Scientist: How does a helical binder grip a site where greasy side chains lie among charged ones, without burying anything that would rather stay in water? The target is a bacterial DUF3168 domain-containing protein.

Target sequence: MAIPATDYVRPVKKLLEQAQAACISAGVPAQIYTGTTYQGLAAVIPSLLVQSKGDPIAVVCYGGSTYGNKPRRESTISILVLQGHTRVASGTLDAISAAEKIVAELDDQIYQDTDGEWPITDHWRISSDEVIDIEDLQAAACVLVNFNVEDY

Starting binder: RRRRRRSRSRESREELREALLEQLPELIQQYRRARNGPDGPRPSRRIFARIIIVAVFLAVVDYEDLVAD

Here is the predicted structure of the unmutated complex.
């Protein structure tokens, strides 16, 4: 089965909405990255870092889906937590705390949507996290949290 | 010591940016092969995360240039 022409057909839209809602519930403003390229992502990050001075902000990224049997769909969601360091003090810790709260909202959770023709039951699991700590990177704190989502 | 400090920092960032941009096509190719491969989506998730990290690094390098004195 070919992937739909839009990346935001109902199952994918629900994944992105679930992730964004979890970020907001954790107290972290969140934007959904609607592009498909790393160049597009890299282009929006500088303005987000300016906006995030002192406060973390999240970007929700869709990493694709595989469709099959058991599970019917397996999807990747990445959440990038960004915090500008122009007033460097505890930025890495703040971004880390924000990421931990987001994980607490999503990891090992089941989200259901019964409004469509096919019920969706998304099982969320963290697959990895990374603090992006590069020696020359002094202007920002960045934490990447990656999830595997399975719909059976 | 004083005379080259800013020049060294900028040169280091430019070198790192160039190195990342040279590696990126291979990383994207690895992602596509992993995503379409027989082992399912797990290998592609790791590579996707690496692509995001490269994008972040490139973006923050540009951001640091914008806020540098």
């Amino acid at each position: 089965m070919a992937i739909p022409a839009t990346d935001y057909v109902r199952p994918v839209k629900k994944l992105l909405e679930q992730a964004q809602a979890a970020c907001i519930s954790a107290g972290v403003p969140a934007q959904i990255y609607t592009g498909t390229t790393y160049q597009g992502l890299a282009a929006v990050i500088p303005s987000l870092l300016v906006q995030s001075k002192g406060d973390p902000i999240a970007v929700v990224c869709y990493g694709g889906s595989t469709y099959g049997n058991k599970p019917r769909r397996e999807s990747t969601i990445s959440i990038l937590v960004l915090q500008g360091h122009t007033r460097v003090a505890s930025g890495t810790l703040d971004a880390i705390s924000a990421a931990e709260k987001i994980v607490a909202e999503l990891d090992d959770q089941i989200y259901q949507d019964t409004d469509g023709e096919w019920p969706i039951t998304d099982h969320w699991r963290i697959s990895s996290d990374e603090v992006i700590d590069i020696e020359d990177l002094q202007a920002a704190a960045c934490v990447l949290v990656n999830f595997n989502v399975e719909d059976y | 010591r004083r005379r080259r400090r800013r020049s060294r920092s900028r040169e280091s960032r430019e070198e790192l940016r160039e190195a990342l941009l040279e590696q990126l096509p291979e990383l994207i190719q690895q992602y596509r092969r992993a995503r379409n491969g027989p082992d399912g989506p797990r290998p592609s998730r790791r590579i996707f995360a690496r692509i995001i990290i490269v994008a972040v690094f490139l973006a923050v390098v540009d951001y640091e240039d914008l806020v540098a004195d």

Colleague: The binder lays two helices against a surface made of helices, strands and loops. Every structure and effect here is computed, not measured.

Scientist: In the binder's first helix, Y31 hydrogen-bonds to the backbone of target G63. Would Y31F be expected to raise or lower binding?

Colleague: Neither, most likely. F31 lacks the hydroxyl and keeps no steady contact, while binder R13 picks up target L137. The hydrogen bond seems dispensable here, but the parent sequence, our best so far, stays as it is.

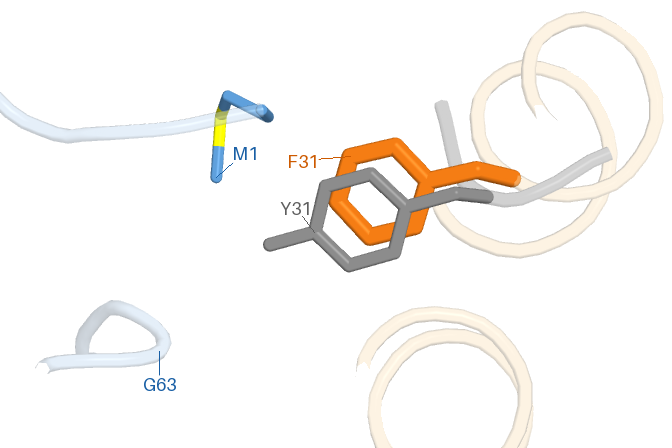
Y31F near target M1 and G63, with the old side chain gray, the new one orange and target residues blue. Dashes in these pictures mark polar contacts in a single prediction; the text counts only contacts that most of the models share.

Scientist: A55, in the binder's second helix, rests against target Y38 and L41. Does A55N favour binding?

Colleague: It disfavours it in the prediction, and no reliable pose emerges. A larger, polar amide probably suits this close hydrophobic spot poorly.

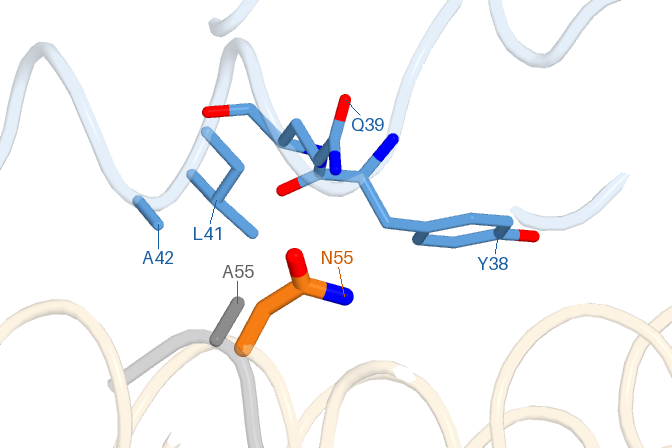
A55N with target Y38, Q39, L41 and A42.

Scientist: Binder L21 grazes target Y38, and I52 meets target L41 and L144. Does L21T+I52Y bring stronger binding?

Colleague: No, predicted binding weakens, and the binder's placement becomes uncertain. Tyrosine may crowd the sheet, though threonine could share the blame.

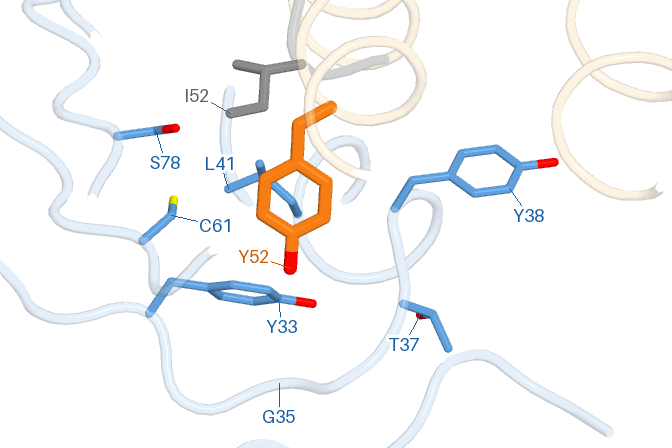
I52Y with target Y38, L41, C61 and S78.

Scientist: Besides A55 on target Y38 and L41, there is binder V56 on target L80, I132 and C142. How is binding affected by A55L+V56I?

Colleague: Negatively, by prediction, with no dependable pose. Both swaps stay hydrophobic but add volume, so space may be the limit.

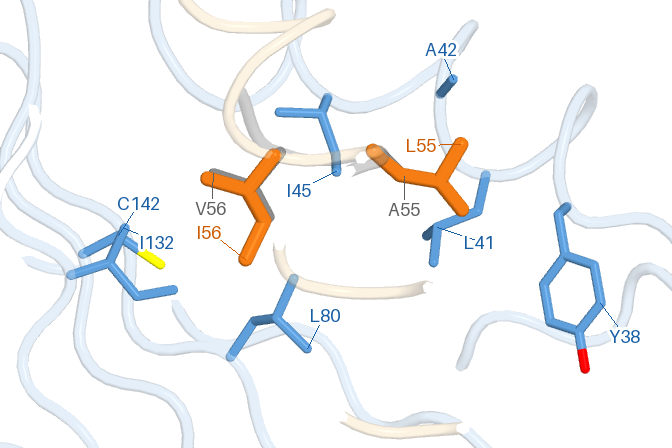
A55L+V56I with target Y38, L41, L80, I132 and C142.

Scientist: Binder I52 touches target L41 and L144, and A59 sits against target A42, I45 and P46. With I52W+A59W, is binding tighter, looser or the same?

Colleague: Looser, as modelled, and the docking is unresolved. Two indole rings could well hold the helix off the surface.

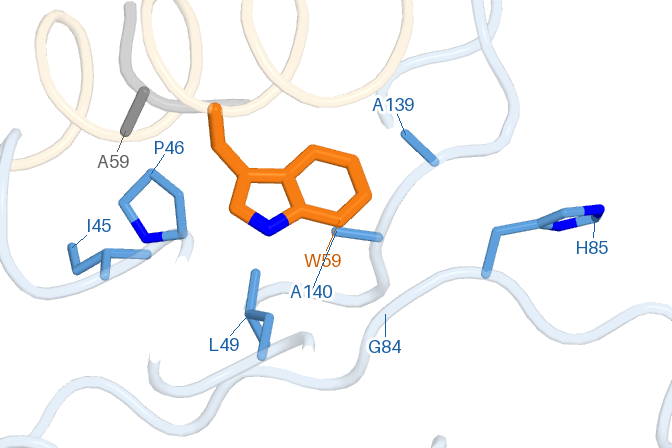
A59W with target I45, P46, L49 and A139.

Scientist: Binder L24 leans on target Y38, while Y63 covers target P46, L49, V50 and A139. Should L24I+Y63V raise or lower binding?

Colleague: Lower it, most likely. There is no trustworthy pose to inspect. Valine probably cannot span the patch that tyrosine covers, but the swap at 24 may also contribute.

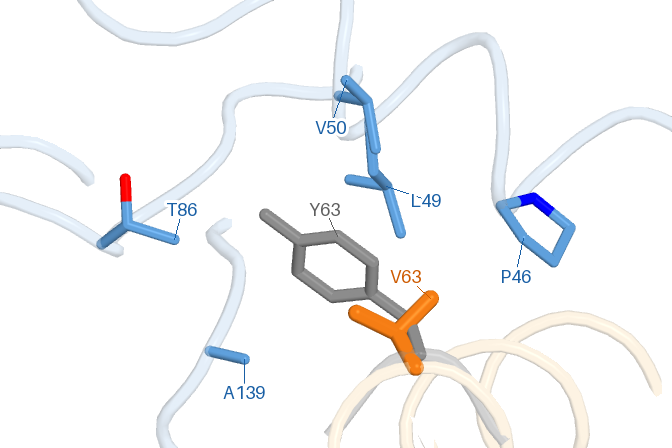
Y63V laid onto the earlier design's pose, with target P46, L49, V50 and A139.

Scientist: Binder I28 contacts target Y38, and E64 contacts target A139. Does I28E+E64I favour binding?

Colleague: The prediction favours it, and this becomes the parent sequence. E28 still lies against Y38, and I64 reaches target L137 as well as A139, although binder V60 loses target A140. Isoleucine plausibly suits that nonpolar patch better than a carboxylate, but neither swap is tested alone.

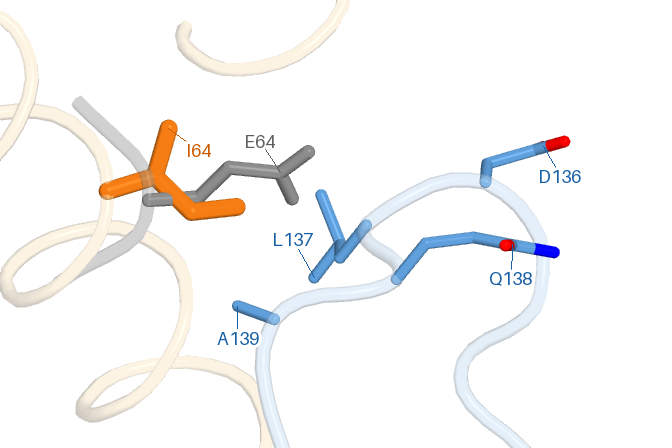
E64I with target D136, L137, Q138 and A139.

Scientist: Binder R35 now only brushes target G64 and S65, as L58 does target A42. Does R35L+L58I strengthen binding?

Colleague: Yes, stronger binding is predicted, and both swaps carry forward. I58 settles onto A42, while L35 has no lasting contact. Binder P41 loses target T66, and binder I52 loses target L41. The closer fit at 58 may help, but the contacts explain the gain only partly.

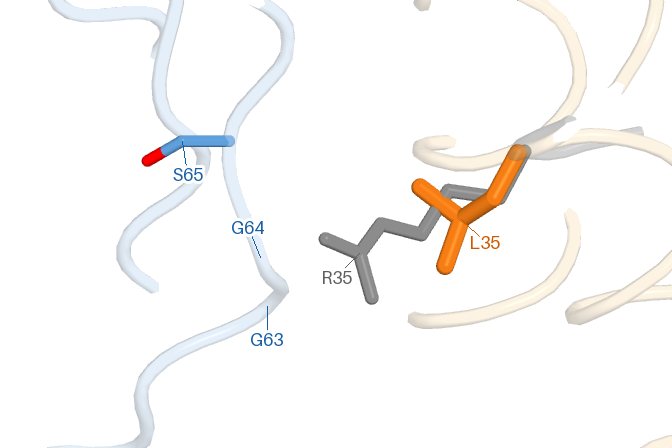
R35L with target G63, G64 and S65.

Scientist: Binder F48 spreads over target Y38, C61, Y62, G63, T76 and S78, and I52 now meets target C61, L80 and L144. What does F48V+I52W do to binding?

Colleague: It harms predicted binding severely, leaving no credible pose. The pair probably strips away a broad aromatic contact while forcing bulk in one helical turn along.

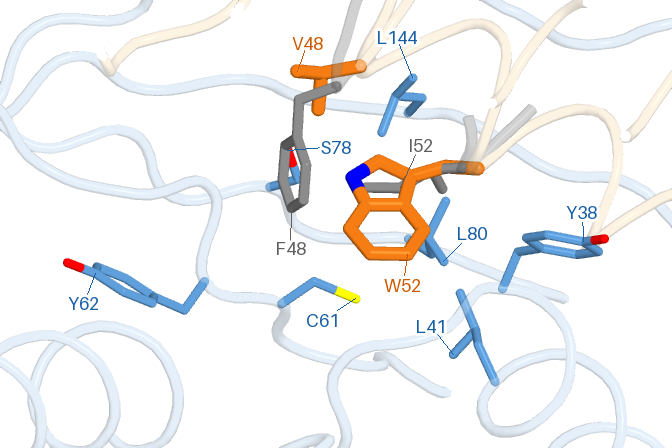
F48V+I52W with target Y38, C61, Y62, L80 and L144.

Scientist: Take that same I52, on target C61, L80 and L144. Is I52L alone tighter, looser or the same?

Colleague: Tighter, by prediction, so it joins the parent sequence. L52 itself keeps only C61, but binder L16, P41 and Y63 gain target L137, T66 and G84, respectively. Leucine has the same size with its branch farther from the backbone, which may let the whole binder seat better. That would fit the setbacks in designs with large rings here.

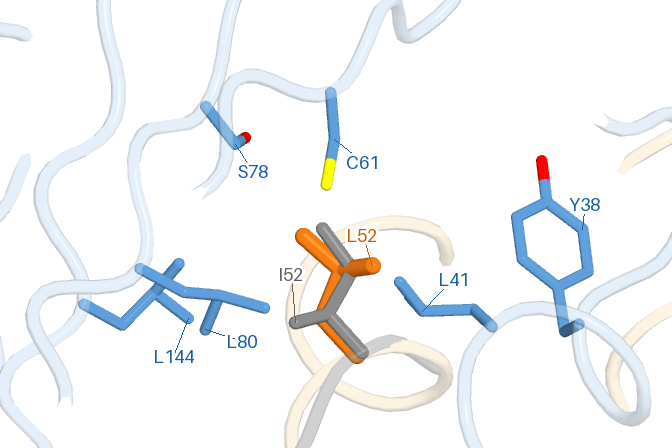
I52L with target C61, L80 and L144.

Scientist: Binder L21 skims target Q39, and E28 lies on target Y38. Would L21F+E28L be expected to raise or lower binding?

Colleague: Lower it, most likely. Both new residues touch Y38, but binder I51 loses its hold on that ring. Extra hydrophobic bulk there may simply displace an existing contact.

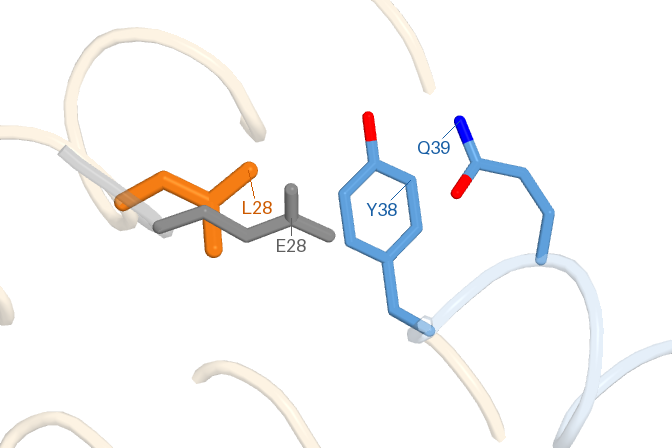
E28L with target Y38 and Q39.

Scientist: Binder V56 sits on target L80 and C142, and A59 on target A42, I45 and P46. Does V56W+A59W favour binding?

Colleague: It strongly disfavours predicted binding, and no convincing arrangement is found. As with the earlier enlargements, this face of the helix seems to lack room.

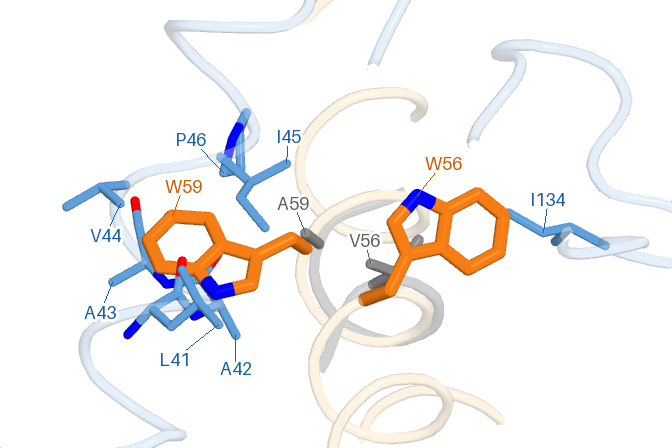
V56W+A59W laid onto the earlier design's pose, with target A42, I45, P46 and I134.

Scientist: Binder I53 touches target I132, and F57 touches target I132 and I134. Does I53R+F57R give stronger binding?

Colleague: Yes, in the prediction, and this is the new parent sequence. R53 keeps I132 and forms a salt bridge with target E130. R57 pairs with target D136 and hydrogen-bonds to the backbone of target D133, while binder V60 regains target A140. Arginine likely suits this acidic rim because its long stem can cover nonpolar surface while its tip reaches a carboxylate.

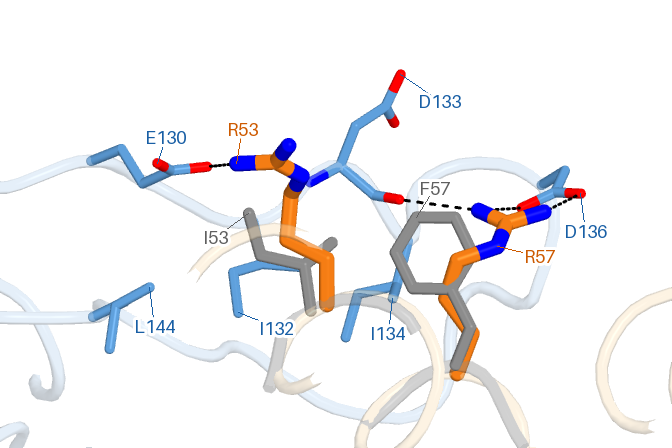
I53R+F57R with target E130, I132, D133, I134 and D136.

Scientist: R4, in the binder's opening loop, has no consistent partner, and L21 rests on target Q39. How does R4P+L21R affect binding?

Colleague: It doesn't really, as computed. Neither new residue holds a contact, so the one with Q39 seems to matter little. The parent sequence stands.

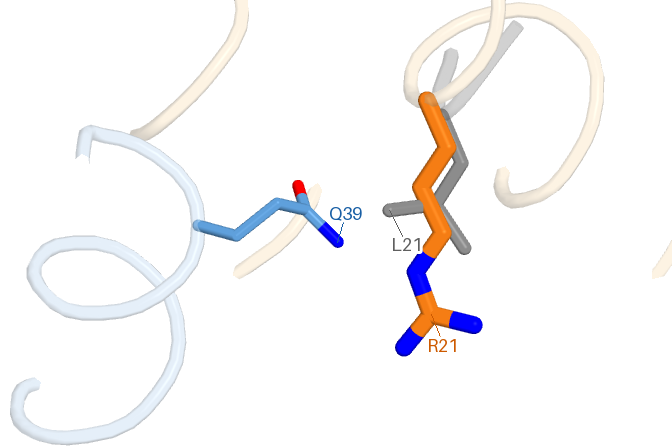
L21R with target Q39.

Scientist: Binder R5 lies against target Q138, and A49 just reaches target L144. What is the verdict on R5L+A49T?

Colleague: Looser, the prediction says. L5 almost lets go of Q138, while T49 presses on L144. The cost could be the weakened loop contact, or a polar, beta-branched residue in the helix beside a leucine.

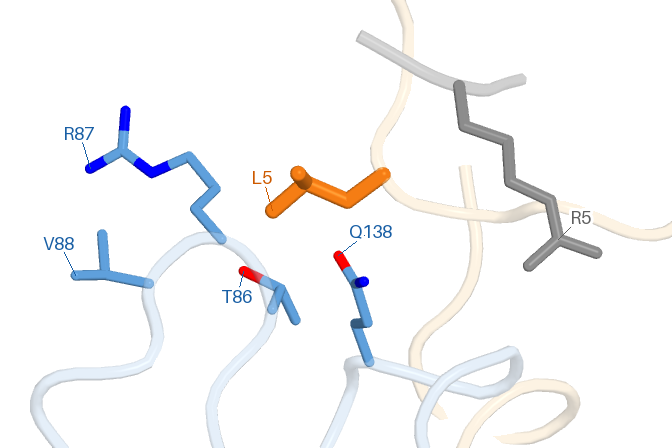
R5L with target T86, R87, V88 and Q138, the old binder laid onto the new pose.

Scientist: Neither R4 nor R6 in that binder loop holds on to the target. Should R4P+R6A raise or lower binding?

Colleague: It would likely leave it unchanged, so neither swap is kept. P4 stays free, A6 grazes target D136, and binder L52 picks up target L144. These two arginines appear to contribute little.

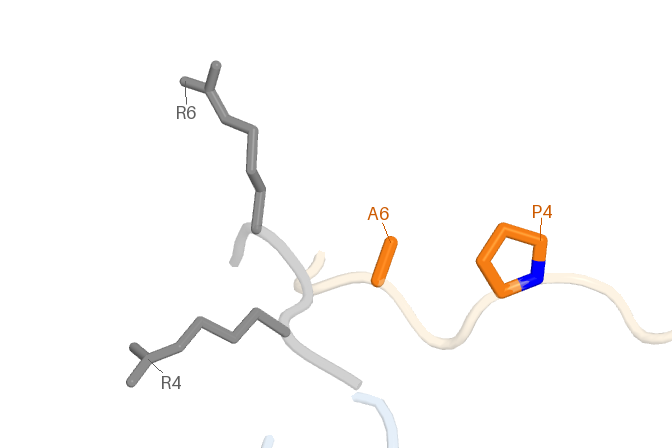
R4P+R6A, the old binder laid onto the new pose, with no target residue close enough to draw.

Scientist: Binder L16 covers target L137, and L24 covers target Y38 and Q39. Does L16Q+L24T favour binding?

Colleague: It heavily disfavours it in the model. Q16 hydrogen-bonds to target D136, and T24 to Y38. The first helix gains contacts around target T36 to Y38, but binder Y31, P41 and R45 lose those with target G63, E74 and T76, respectively. The binder appears to shift, and the new hydrogen bonds probably cannot repay the lost hydrophobic cover.

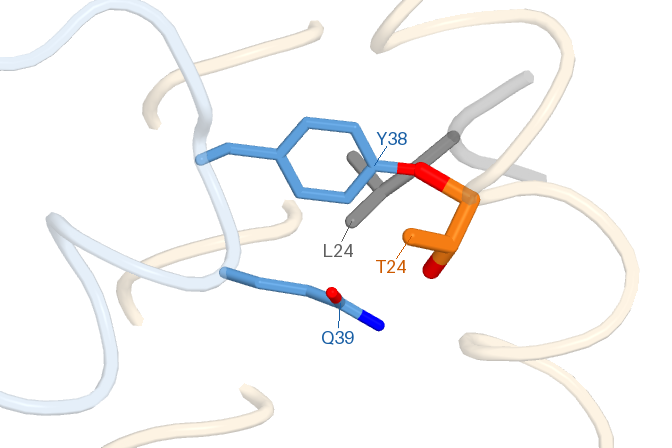
L24T with target Y38 and Q39.

Scientist: Binder Y31 bonds to the backbone of target G63, and I51 sits against target Y38. Does Y31M+I51W strengthen binding?

Colleague: No, predicted binding weakens sharply. M31 only brushes target T36, and W51 wedges against target T36, T37 and L41. Contacts with Y38 rearrange, and binder P41 and R45 again lose target E74 and T76. Since Y31F tolerates losing the hydrogen bond, I suspect the tryptophan's bulk, though losing the ring at 31 could matter too.

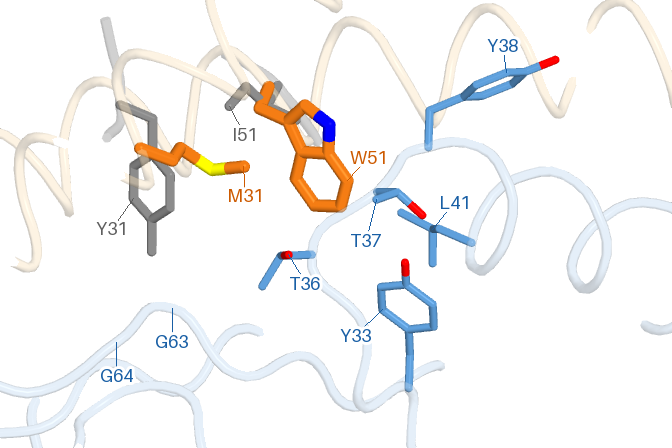
Y31M+I51W with target T36, T37, Y38, L41 and G63.

Scientist: Binder L24 touches target Y38 and Q39, while L35 has no regular partner. How is binding affected by L24M+L35I?

Colleague: Negatively, by prediction. M24 keeps Y38 but loses Q39, and I35 stays unengaged. Leucine's shape may fit best at 24, or isoleucine may suit the helix less well at 35.

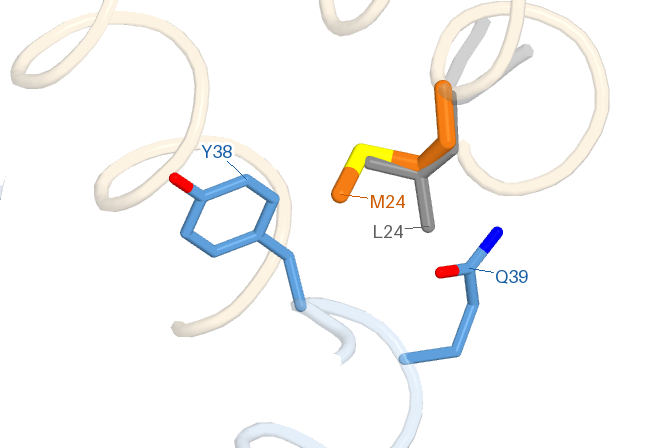
L24M with target Y38 and Q39.

Scientist: Which design comes out best overall?

Colleague: The one carrying I28E+R35L+I52L+I53R+F57R+L58I+E64I. Its predicted binding is far better than the starting binder's, and its modelled interface is confident.

Final binder: RRRRRRSRSRESREELREALLEQLPELEQQYRRALNGPDGPRPSRRIFARILRVAVRIAVVDYIDLVAD

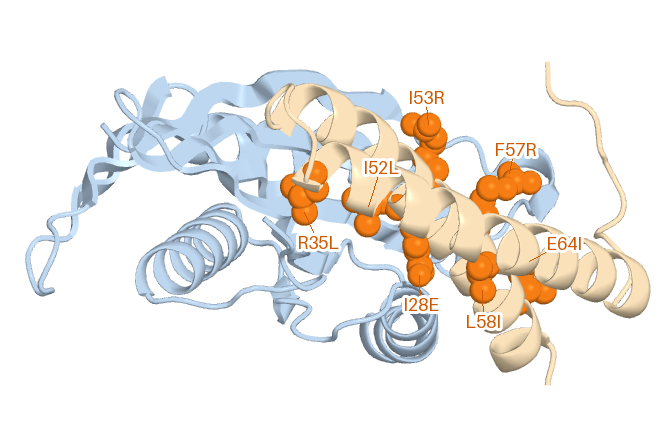
The final complex, target pale blue and binder pale orange, with side chains that differ from the start as orange spheres.

Scientist: So what does this target want from a binder?

Colleague: The predictions favour a closely fitted hydrophobic face on the second helix. Binder F48 and Y63 supply broad rings, over the target's C61 to G63 strand and its P46, L49 and V50 patch. Between them belong aliphatic I51 and L52, and small A55, V56 and A59. Binder L16, V60 and I64 cover target L137, I58 meets target A42, and L24 and E28 flank target Y38.

At the edges, they favour arginines facing acids: binder R53 and R57 with target E130 and D136, alongside the untested R45 with target E74. They disfavour designs with large rings at binder 51, 52, 56 or 59, anything bigger than alanine at 55, shrunken rings at 48 or 63, or polar residues at 16 and 24. Most of that evidence comes from paired swaps, and only I52L is an isolated predicted gain.